# Side-chain replacements in a minibinder for an RNA 2',3'-cyclic phosphodiesterase

The binder covered a surface of helices and neighbouring loops on the RNA 2',3'-cyclic phosphodiesterase of a Cloacimonadota bacterium, where exposed hydrophobic side chains lay among polar groups. Every structure and binding outcome described here was predicted computationally, and none was measured.

Target sequence: MTQRCFIALELPQPLMQPLMRALLGFSGIKGVNWTAGHNLHLTLLFLGDVSVERIPEVAEIVEELSNTWQPISMAARGIELFPSSHPRLIWINLEAQSQEIFAMHKELIKRIRPIVPDIDTKALKLHITLGRIKRPLPVQIERRLMETPVDTQVYEYDTINLYRSQLRPQGPHYSIIKQSILQ

Starting binder sequence: SLTRREILIEIIDDLFDELFEFRKRANSPEERALISSAYRFVWNLFQKLLRNGFDDDDDDILLLDE

Computed backbone of the complex, before any changes:
Amino acid sequence: MTQRCFIALELPQPLMQPLMRALLGFSGIKGVNWTAGHNLHLTLLFLGDVSVERIPEVAEIVEELSNTWQPISMAARGIELFPSSHPRLIWINLEAQSQEIFAMHKELIKRIRPIVPDIDTKALKLHITLGRIKRPLPVQIERRLMETPVDTQVYEYDTINLYRSQLRPQGPHYSIIKQSILQ
Amino acid sequence: SLTRREILIEIIDDLFDELFEFRKRANSPEERALISSAYRFVWNLFQKLLRNGFDDDDDDILLLDE
């Protein structure tokens, strides 16, 4: 028996209000599932299908590593649509203020791959999904999204979670298996 | 005069302002947990205003890449 898992940083709480303000101009557009507050996150590592027997070992690794890490400073840079040719996701791009988050990503891969060998090793991309596009958007709306100003202040990301992802008729449901606070 | 929707958005914005002030003064793990839950609740109210309450979800394939 397996469960789909991923490891992510939570969106800092103080960034929610600026994000809300950026999205107010898109009230009433149809065809977008906007991300719920408990699902706002930056994925560090997607694990795929993890054997239930291995999940406690993954959780222990996340906890051990988190005790050696400090909060990560990042700033939002803009809204993008992904993929650009056939947009399905609305997200914000982030810029890290140091290289530590990339080292965290590599260390997670190094420690977890021996017990979950088929993990996704793609280069880390710093983004937070704001919404999922269910129907094609008018080109003018797509342009407005990408041109929307976002708060570019630096925020600290201090909460790392191991998530279980469950596919439901209403969409993905994420539950926290393990939460650690970076010091 | 403001519409009902505009009034609700102003209330949500004011709630975030208050949560930010409470967050600055939080001194205990219990207070921080309550504030976290409140932020998520207020965001979810905002989310409902964005969607007009509609929720029809066939995007499971897209979510597999996260």

The 66-residue binder presented two helices, followed by an acidic tail. Each trial was made on, and compared with, the best design so far, called the reference. Replacements were carried forward only where stated. Residues belong to the binder unless marked as the target's.

## Trial 1: D13G and D58V

D13, in the first helix, hydrogen-bonded to target Q17, lay against target M20 and formed a salt bridge with target R21. D58, in the tail, had no lasting contact. With D13G and D58V introduced, predicted affinity fell sharply, and no reliable bound arrangement emerged. Glycine removes the carboxylate and tends to destabilize helices, making D13G the likelier cause, although it was not tested alone.

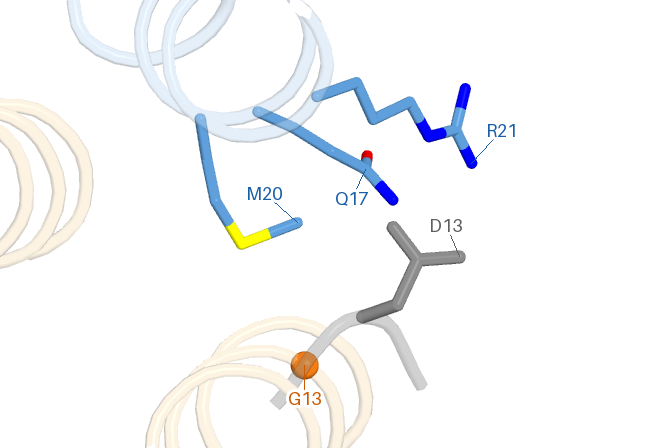
D13G laid onto the reference pose near target Q17, M20 and R21, with the old side chain gray, the new orange and target residues blue, as in all close-ups. Dashes in these pictures mark polar contacts in a single prediction; the discussion ignores those that don't recur across predictions.

## Trial 2: R5E and N44V

R5, in the first helix, hydrogen-bonded to target S27, and N44, in the second, to the backbone of target G37. Once R5E and N44V were made, the modelled interaction was undermined. Neither new residue held a contact, the binder shifted, and Q47 left target W34. Valine's side chain cannot hydrogen-bond and glutamate reverses arginine's charge, so either could have contributed.

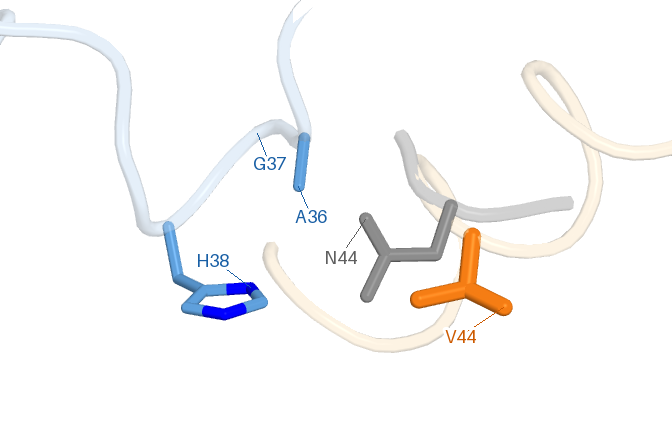
N44V beside target A36, G37 and H38.

## Trial 3: E66I

E66, the C-terminal residue, had no persistent partner. E66I was predicted to be neutral for binding. The isoleucine rested on target F6 and F46, and in a shifted pose I12 reached target M20 and D58 reached target G171. Contacts made by a presumably mobile tail may repay little more than the cost of ordering it.

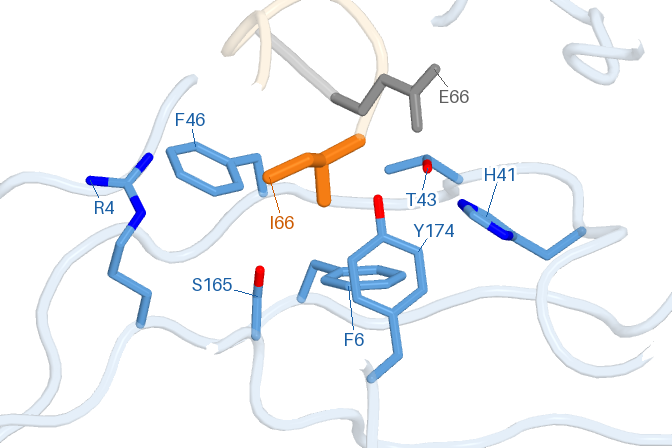
E66I with target R4, F6, H41, T43, F46, S165 and Y174.

## Trial 4: Y39L

Y39, in the second helix, lay against target Q13 and M16. With Y39L introduced, computed affinity dropped steeply, and the binder could not be placed with confidence. Leucine is hydrophobic but shorter and branched, which suggested that the site needed tyrosine's reach, flat ring or hydroxyl.

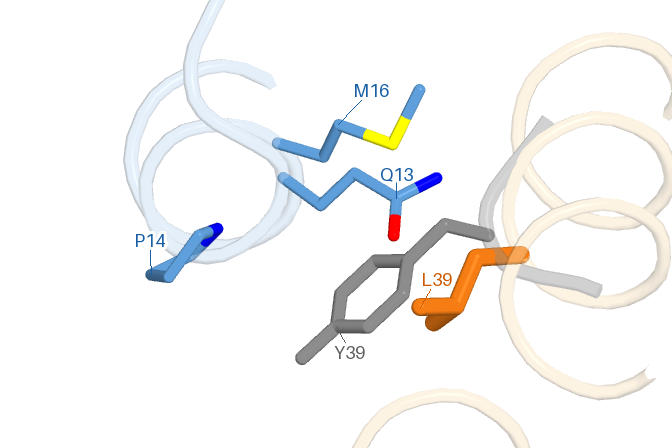
Y39L beside target Q13, P14 and M16.

## Trial 5: I9V and F16T

In the first helix, I9 touched target L24, and F16 spread across target M16, Q17 and M20. Once I9V and F16T were made, the predicted interaction was severely undermined, leaving no dependable model of the complex. Both replacements removed hydrophobic bulk. Losing the ring probably mattered more, but the effects were not separated.

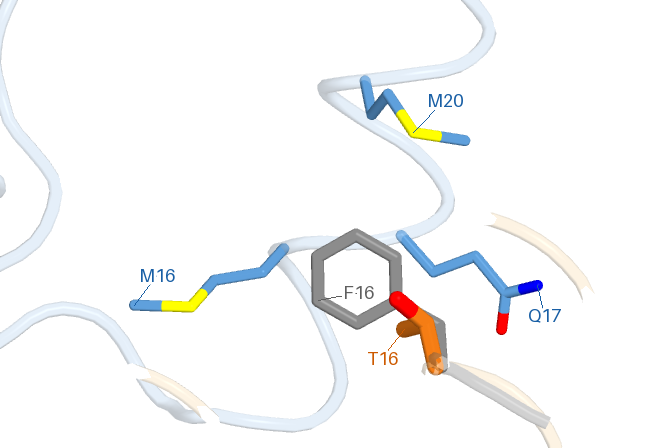
F16T laid onto the reference pose, with target M16, Q17 and M20.

## Trial 6: L62Y

L62, in the tail, did not consistently touch the target. L62Y was likely neutral for predicted binding. The tyrosine found no steady partner either, so its ring apparently had nothing to add.

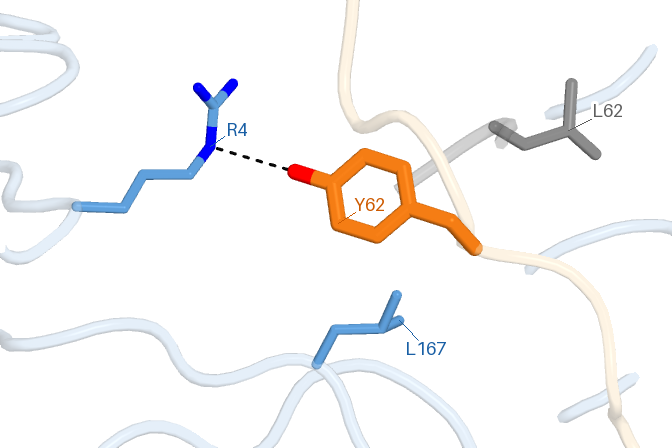
L62Y near target R4 and L167, with the old binder laid onto the new pose.

## Trial 7: R40N

R40, in the second helix, formed a salt bridge with target E10 and leaned on target G37 and H38. With R40N introduced, predicted affinity rose. Asparagine gave up the salt bridge but stayed against target G37 and H38, while the binder shifted and I12 met target M20. The shorter side chain may have let the helices seat better, outweighing an exposed ion pair. This variant became the reference.

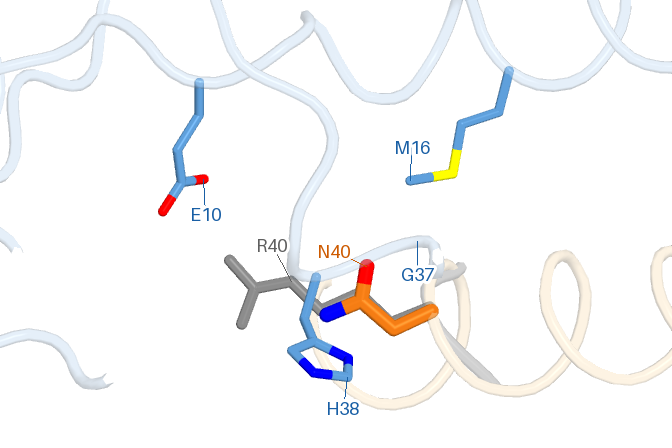
R40N with target E10, M16, G37 and H38.

## Trial 8: Y39K and Q47M

Y39 rested on target Q13 and M16. Q47, further along the second helix, now touched target W34 and hydrogen-bonded to the backbone of target W34 and T35. Once Y39K and Q47M were made, the computed interaction was greatly weakened, and no credible pose remained. Lysine put a charge in place of the ring, and methionine lacks glutamine's hydrogen-bonding amide. Either might have sufficed.

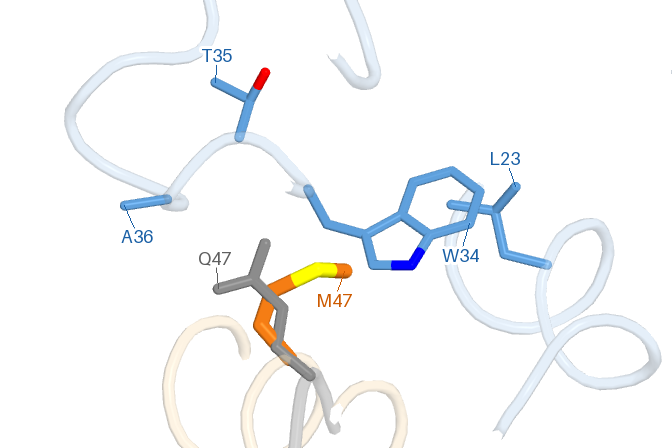
Q47M with target L23, W34, T35 and A36.

## Trial 9: Y39F

This replacement removed only the hydroxyl from the ring lying on target Q13 and M16. Y39F was predicted to be detrimental to binding. Phenylalanine kept those contacts, but the pose moved and Q47 lost its hydrogen bond to the backbone of target W34. The smaller penalty than with leucine suggested that the ring did much of the work. The contacts did not explain the hydroxyl's contribution.

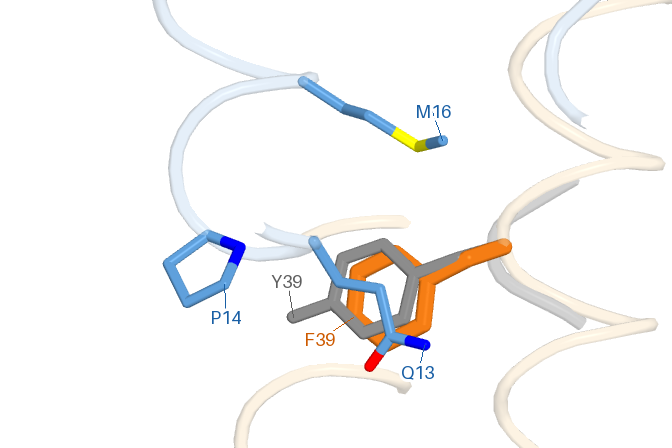
Y39F beside target Q13, P14 and M16.

## Trial 10: D13Q and N52H

D13 engaged target Q17, M20 and R21, while N52, in the loop after the second helix, touched target G28. With D13Q and N52H introduced, modelled affinity fell. Glutamine kept the backbone hydrogen bond with target Q17 and the contact with target M20, but lost the other bond to target Q17 and the salt bridge. Histidine had no stable partner. The missing negative charge was a plausible cause, though not an isolated one.

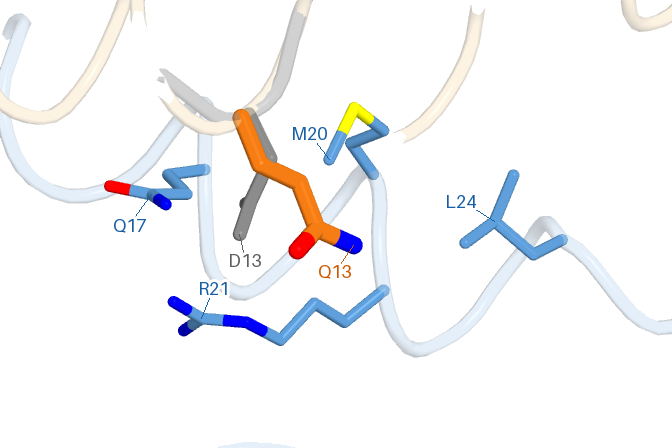
D13Q with target Q17, M20, R21 and L24.

## Trial 11: E66Q

The terminal E66 still lacked a regular contact. Once E66Q was made, the predicted interaction was preserved as in the reference. Glutamine touched target F46, the pose shifted, and D65 hydrogen-bonded to target T129. As with isoleucine, new tail contacts brought no evident benefit.

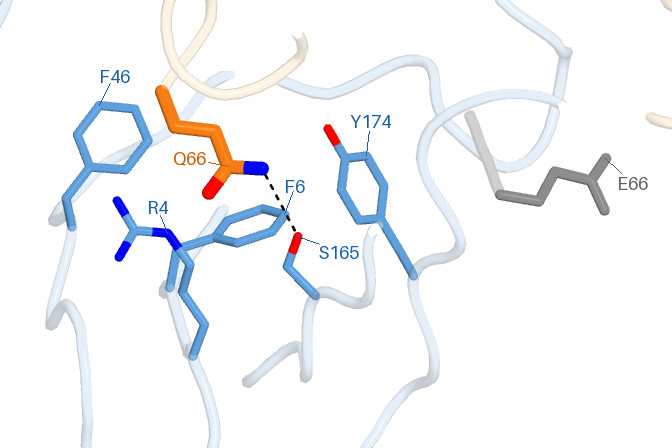
E66Q near target R4, F6, F46, S165 and Y174, with the old binder laid onto the new pose.

## Trial 12: R5M and F46L

R5 hydrogen-bonded to target S27 and the backbone of target L24. The binder's F46, in the second helix, covered target M20, L23 and L24. Together, R5M and F46L were predicted to be highly detrimental to binding, and the complex was no longer modelled reliably. Methionine could not reproduce arginine's bonds, and leucine may have underfilled the hydrophobic patch. Their shares were unresolved.

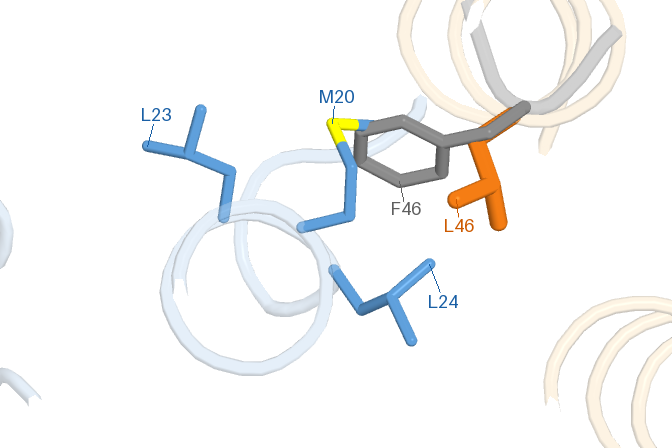
F46L against target M20, L23 and L24.

## Trial 13: Y39M and E66N

Y39 contacted target Q13 and M16, whereas E66 had no fixed partner. With Y39M and E66N introduced, expected affinity fell sharply, and the binder's placement became uncertain. Because position 66 had tolerated other residues, exchanging the rigid ring for flexible methionine was the more probable cause.

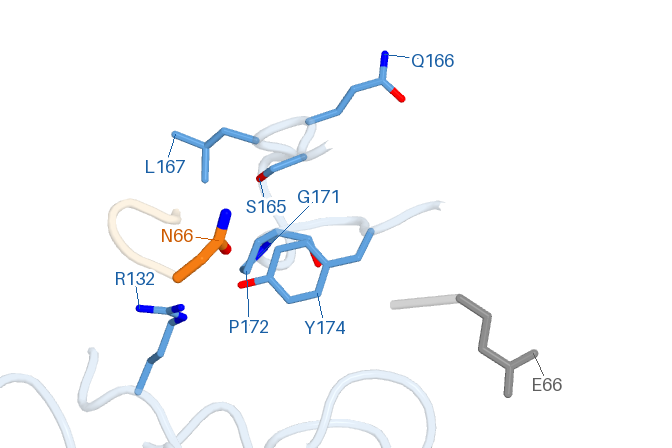
E66N laid onto the reference pose, with target R132, S165, Q166, L167, G171, P172 and Y174.

## Trial 14: F20L and F46Y

F20, in the first helix, lay on target P14, and the binder's F46 on target M20, L23 and L24. Once F20L and F46Y were made, the modelled interaction was badly undermined, with no trustworthy pose. Aromatic rings stack well on proline, and a hydroxyl is costly to bury among hydrophobic side chains, so both replacements were plausible causes.

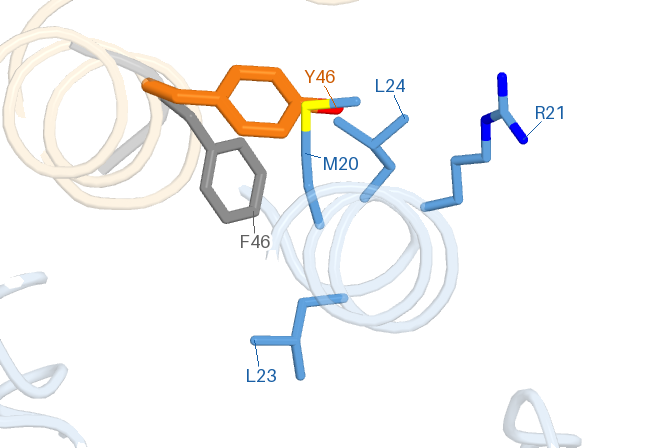
F46Y laid onto the reference pose, with target M20, R21, L23 and L24.

## Trial 15: L50Q and E66Y

L50, at the end of the second helix, touched target L23 and W34 and shared a backbone hydrogen bond with target G28. E66 had no consistent contact. L50Q with E66Y was predicted to be strongly detrimental to binding, and yielded no convincing complex. A polar amide on this hydrophobic surface was the likelier fault, though the terminal tyrosine could not be excluded.

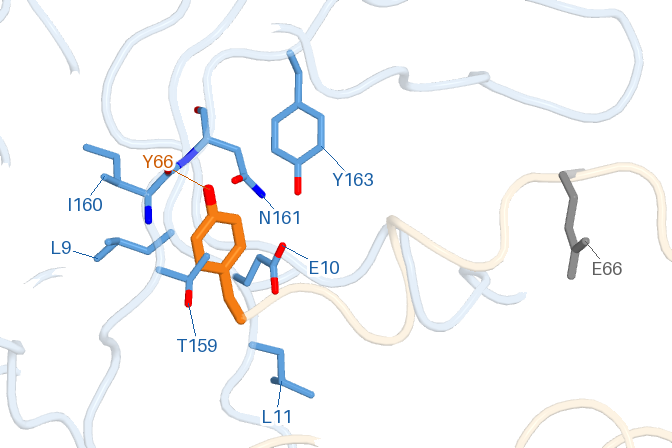
E66Y laid onto the reference pose, with target L9, E10, L11, T159, I160, N161 and Y163.

## Trial 16: N44D and Q47K

N44 hydrogen-bonded to the backbone of target G37. Q47 did the same with target W34 and T35, and rested on target W34. With N44D and Q47K introduced, predicted affinity rose. In a shifted pose, aspartate kept the bond to target G37, and lysine kept both interactions with target W34 but not the bond to target T35. Charged groups may have bonded more strongly to the backbone, or paired with each other along the helix. The contacts did not settle this, and neither replacement could be credited alone. Both were carried into the new reference.

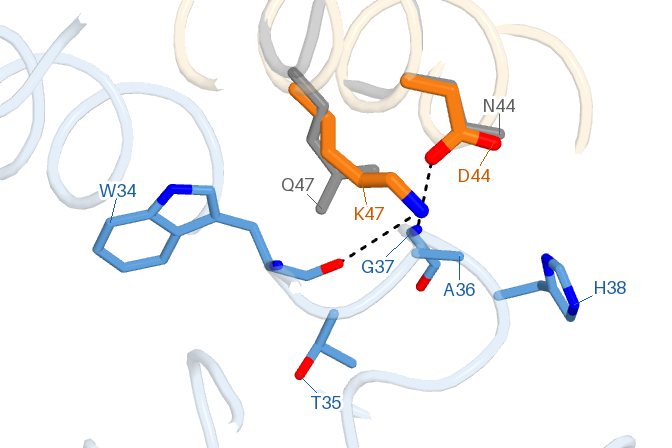
Q47K and N44D with target W34, T35, A36, G37 and H38.

## Trial 17: Y39H and L50I

Y39 lay on target Q13 and M16, and L50 now sat against target S27 and W34. Once Y39H and L50I were made, the computed interaction was greatly weakened. Both residues kept their partners in a shifted pose, and I50 added a backbone hydrogen bond with target G28, so the contacts did not explain the loss. Histidine's smaller, more polar ring may have been a poor substitute for tyrosine.

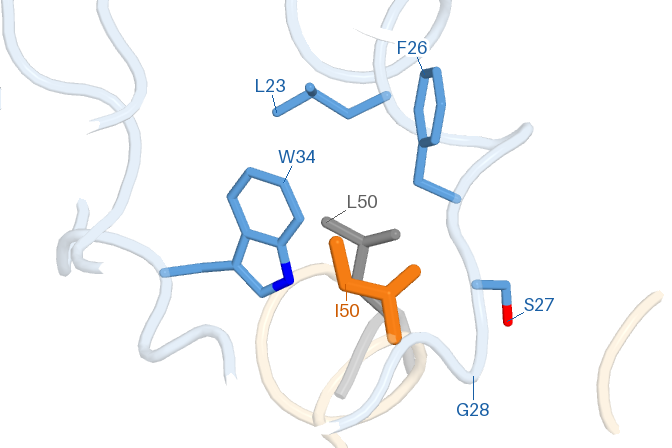
L50I with target L23, F26, S27, G28 and W34.

## Trial 18: L45I and L50I

L45, in the second helix, made no sustained contact, while L50 touched target S27 and W34. L45I with L50I was predicted to be neutral for binding. The pose moved, but I45 stayed clear of the target and I50 kept leucine's partners. Isoleucine thus appeared acceptable at position 50, implicating Y39H in the previous loss.

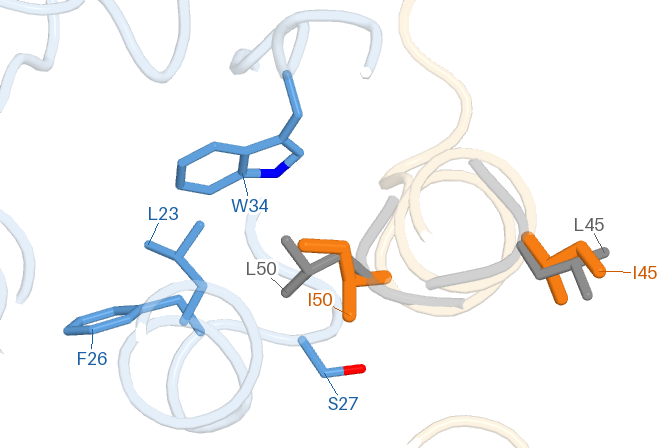
L50I and L45I with target L23, F26, S27 and W34.

## Final design

The best design came from trial 16 and carried R40N, N44D and Q47K. It was predicted to bind far better than the starting design, with a confidently modelled interface.

Final binder sequence: SLTRREILIEIIDDLFDELFEFRKRANSPEERALISSAYNFVWDLFKKLLRNGFDDDDDDILLLDE

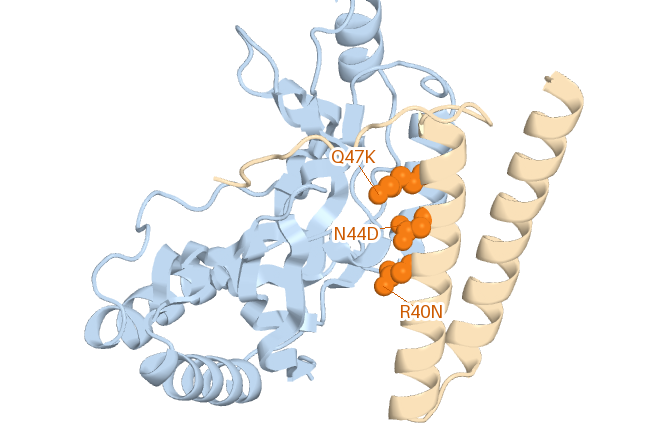
The final complex, with the target pale blue, the binder pale orange and side chains that differ from the start as orange spheres.

## What the target wanted from a binder

The predictions favored a hydrophobic centre, with I9, I12, F16, F46 and W43 covering target M16, L19, M20, L23 and L24, flanked by F20 on target P14 and leucine or isoleucine at position 50 on target W34. Variants that shrank these residues or made them more polar fared much worse, although all were paired replacements, and I12 and W43 were never varied. The clearest preference was for tyrosine at position 39, against target Q13 and M16, where even phenylalanine lowered predicted binding.

Around this centre, the models favored polar side chains matched to their partners: R5 at target S27, D13 at target Q17 and R21, and the D44 and K47 pair along the backbone of target G37 and W34. At position 40, compact asparagine was preferred to arginine despite the lost salt bridge. The final tail reached target F46, R132, K134 and Y174, but no tail replacement improved predicted binding. The predictions therefore argued against chasing extra tail contacts, and against giving up the aromatic rings or polar anchors on the helices.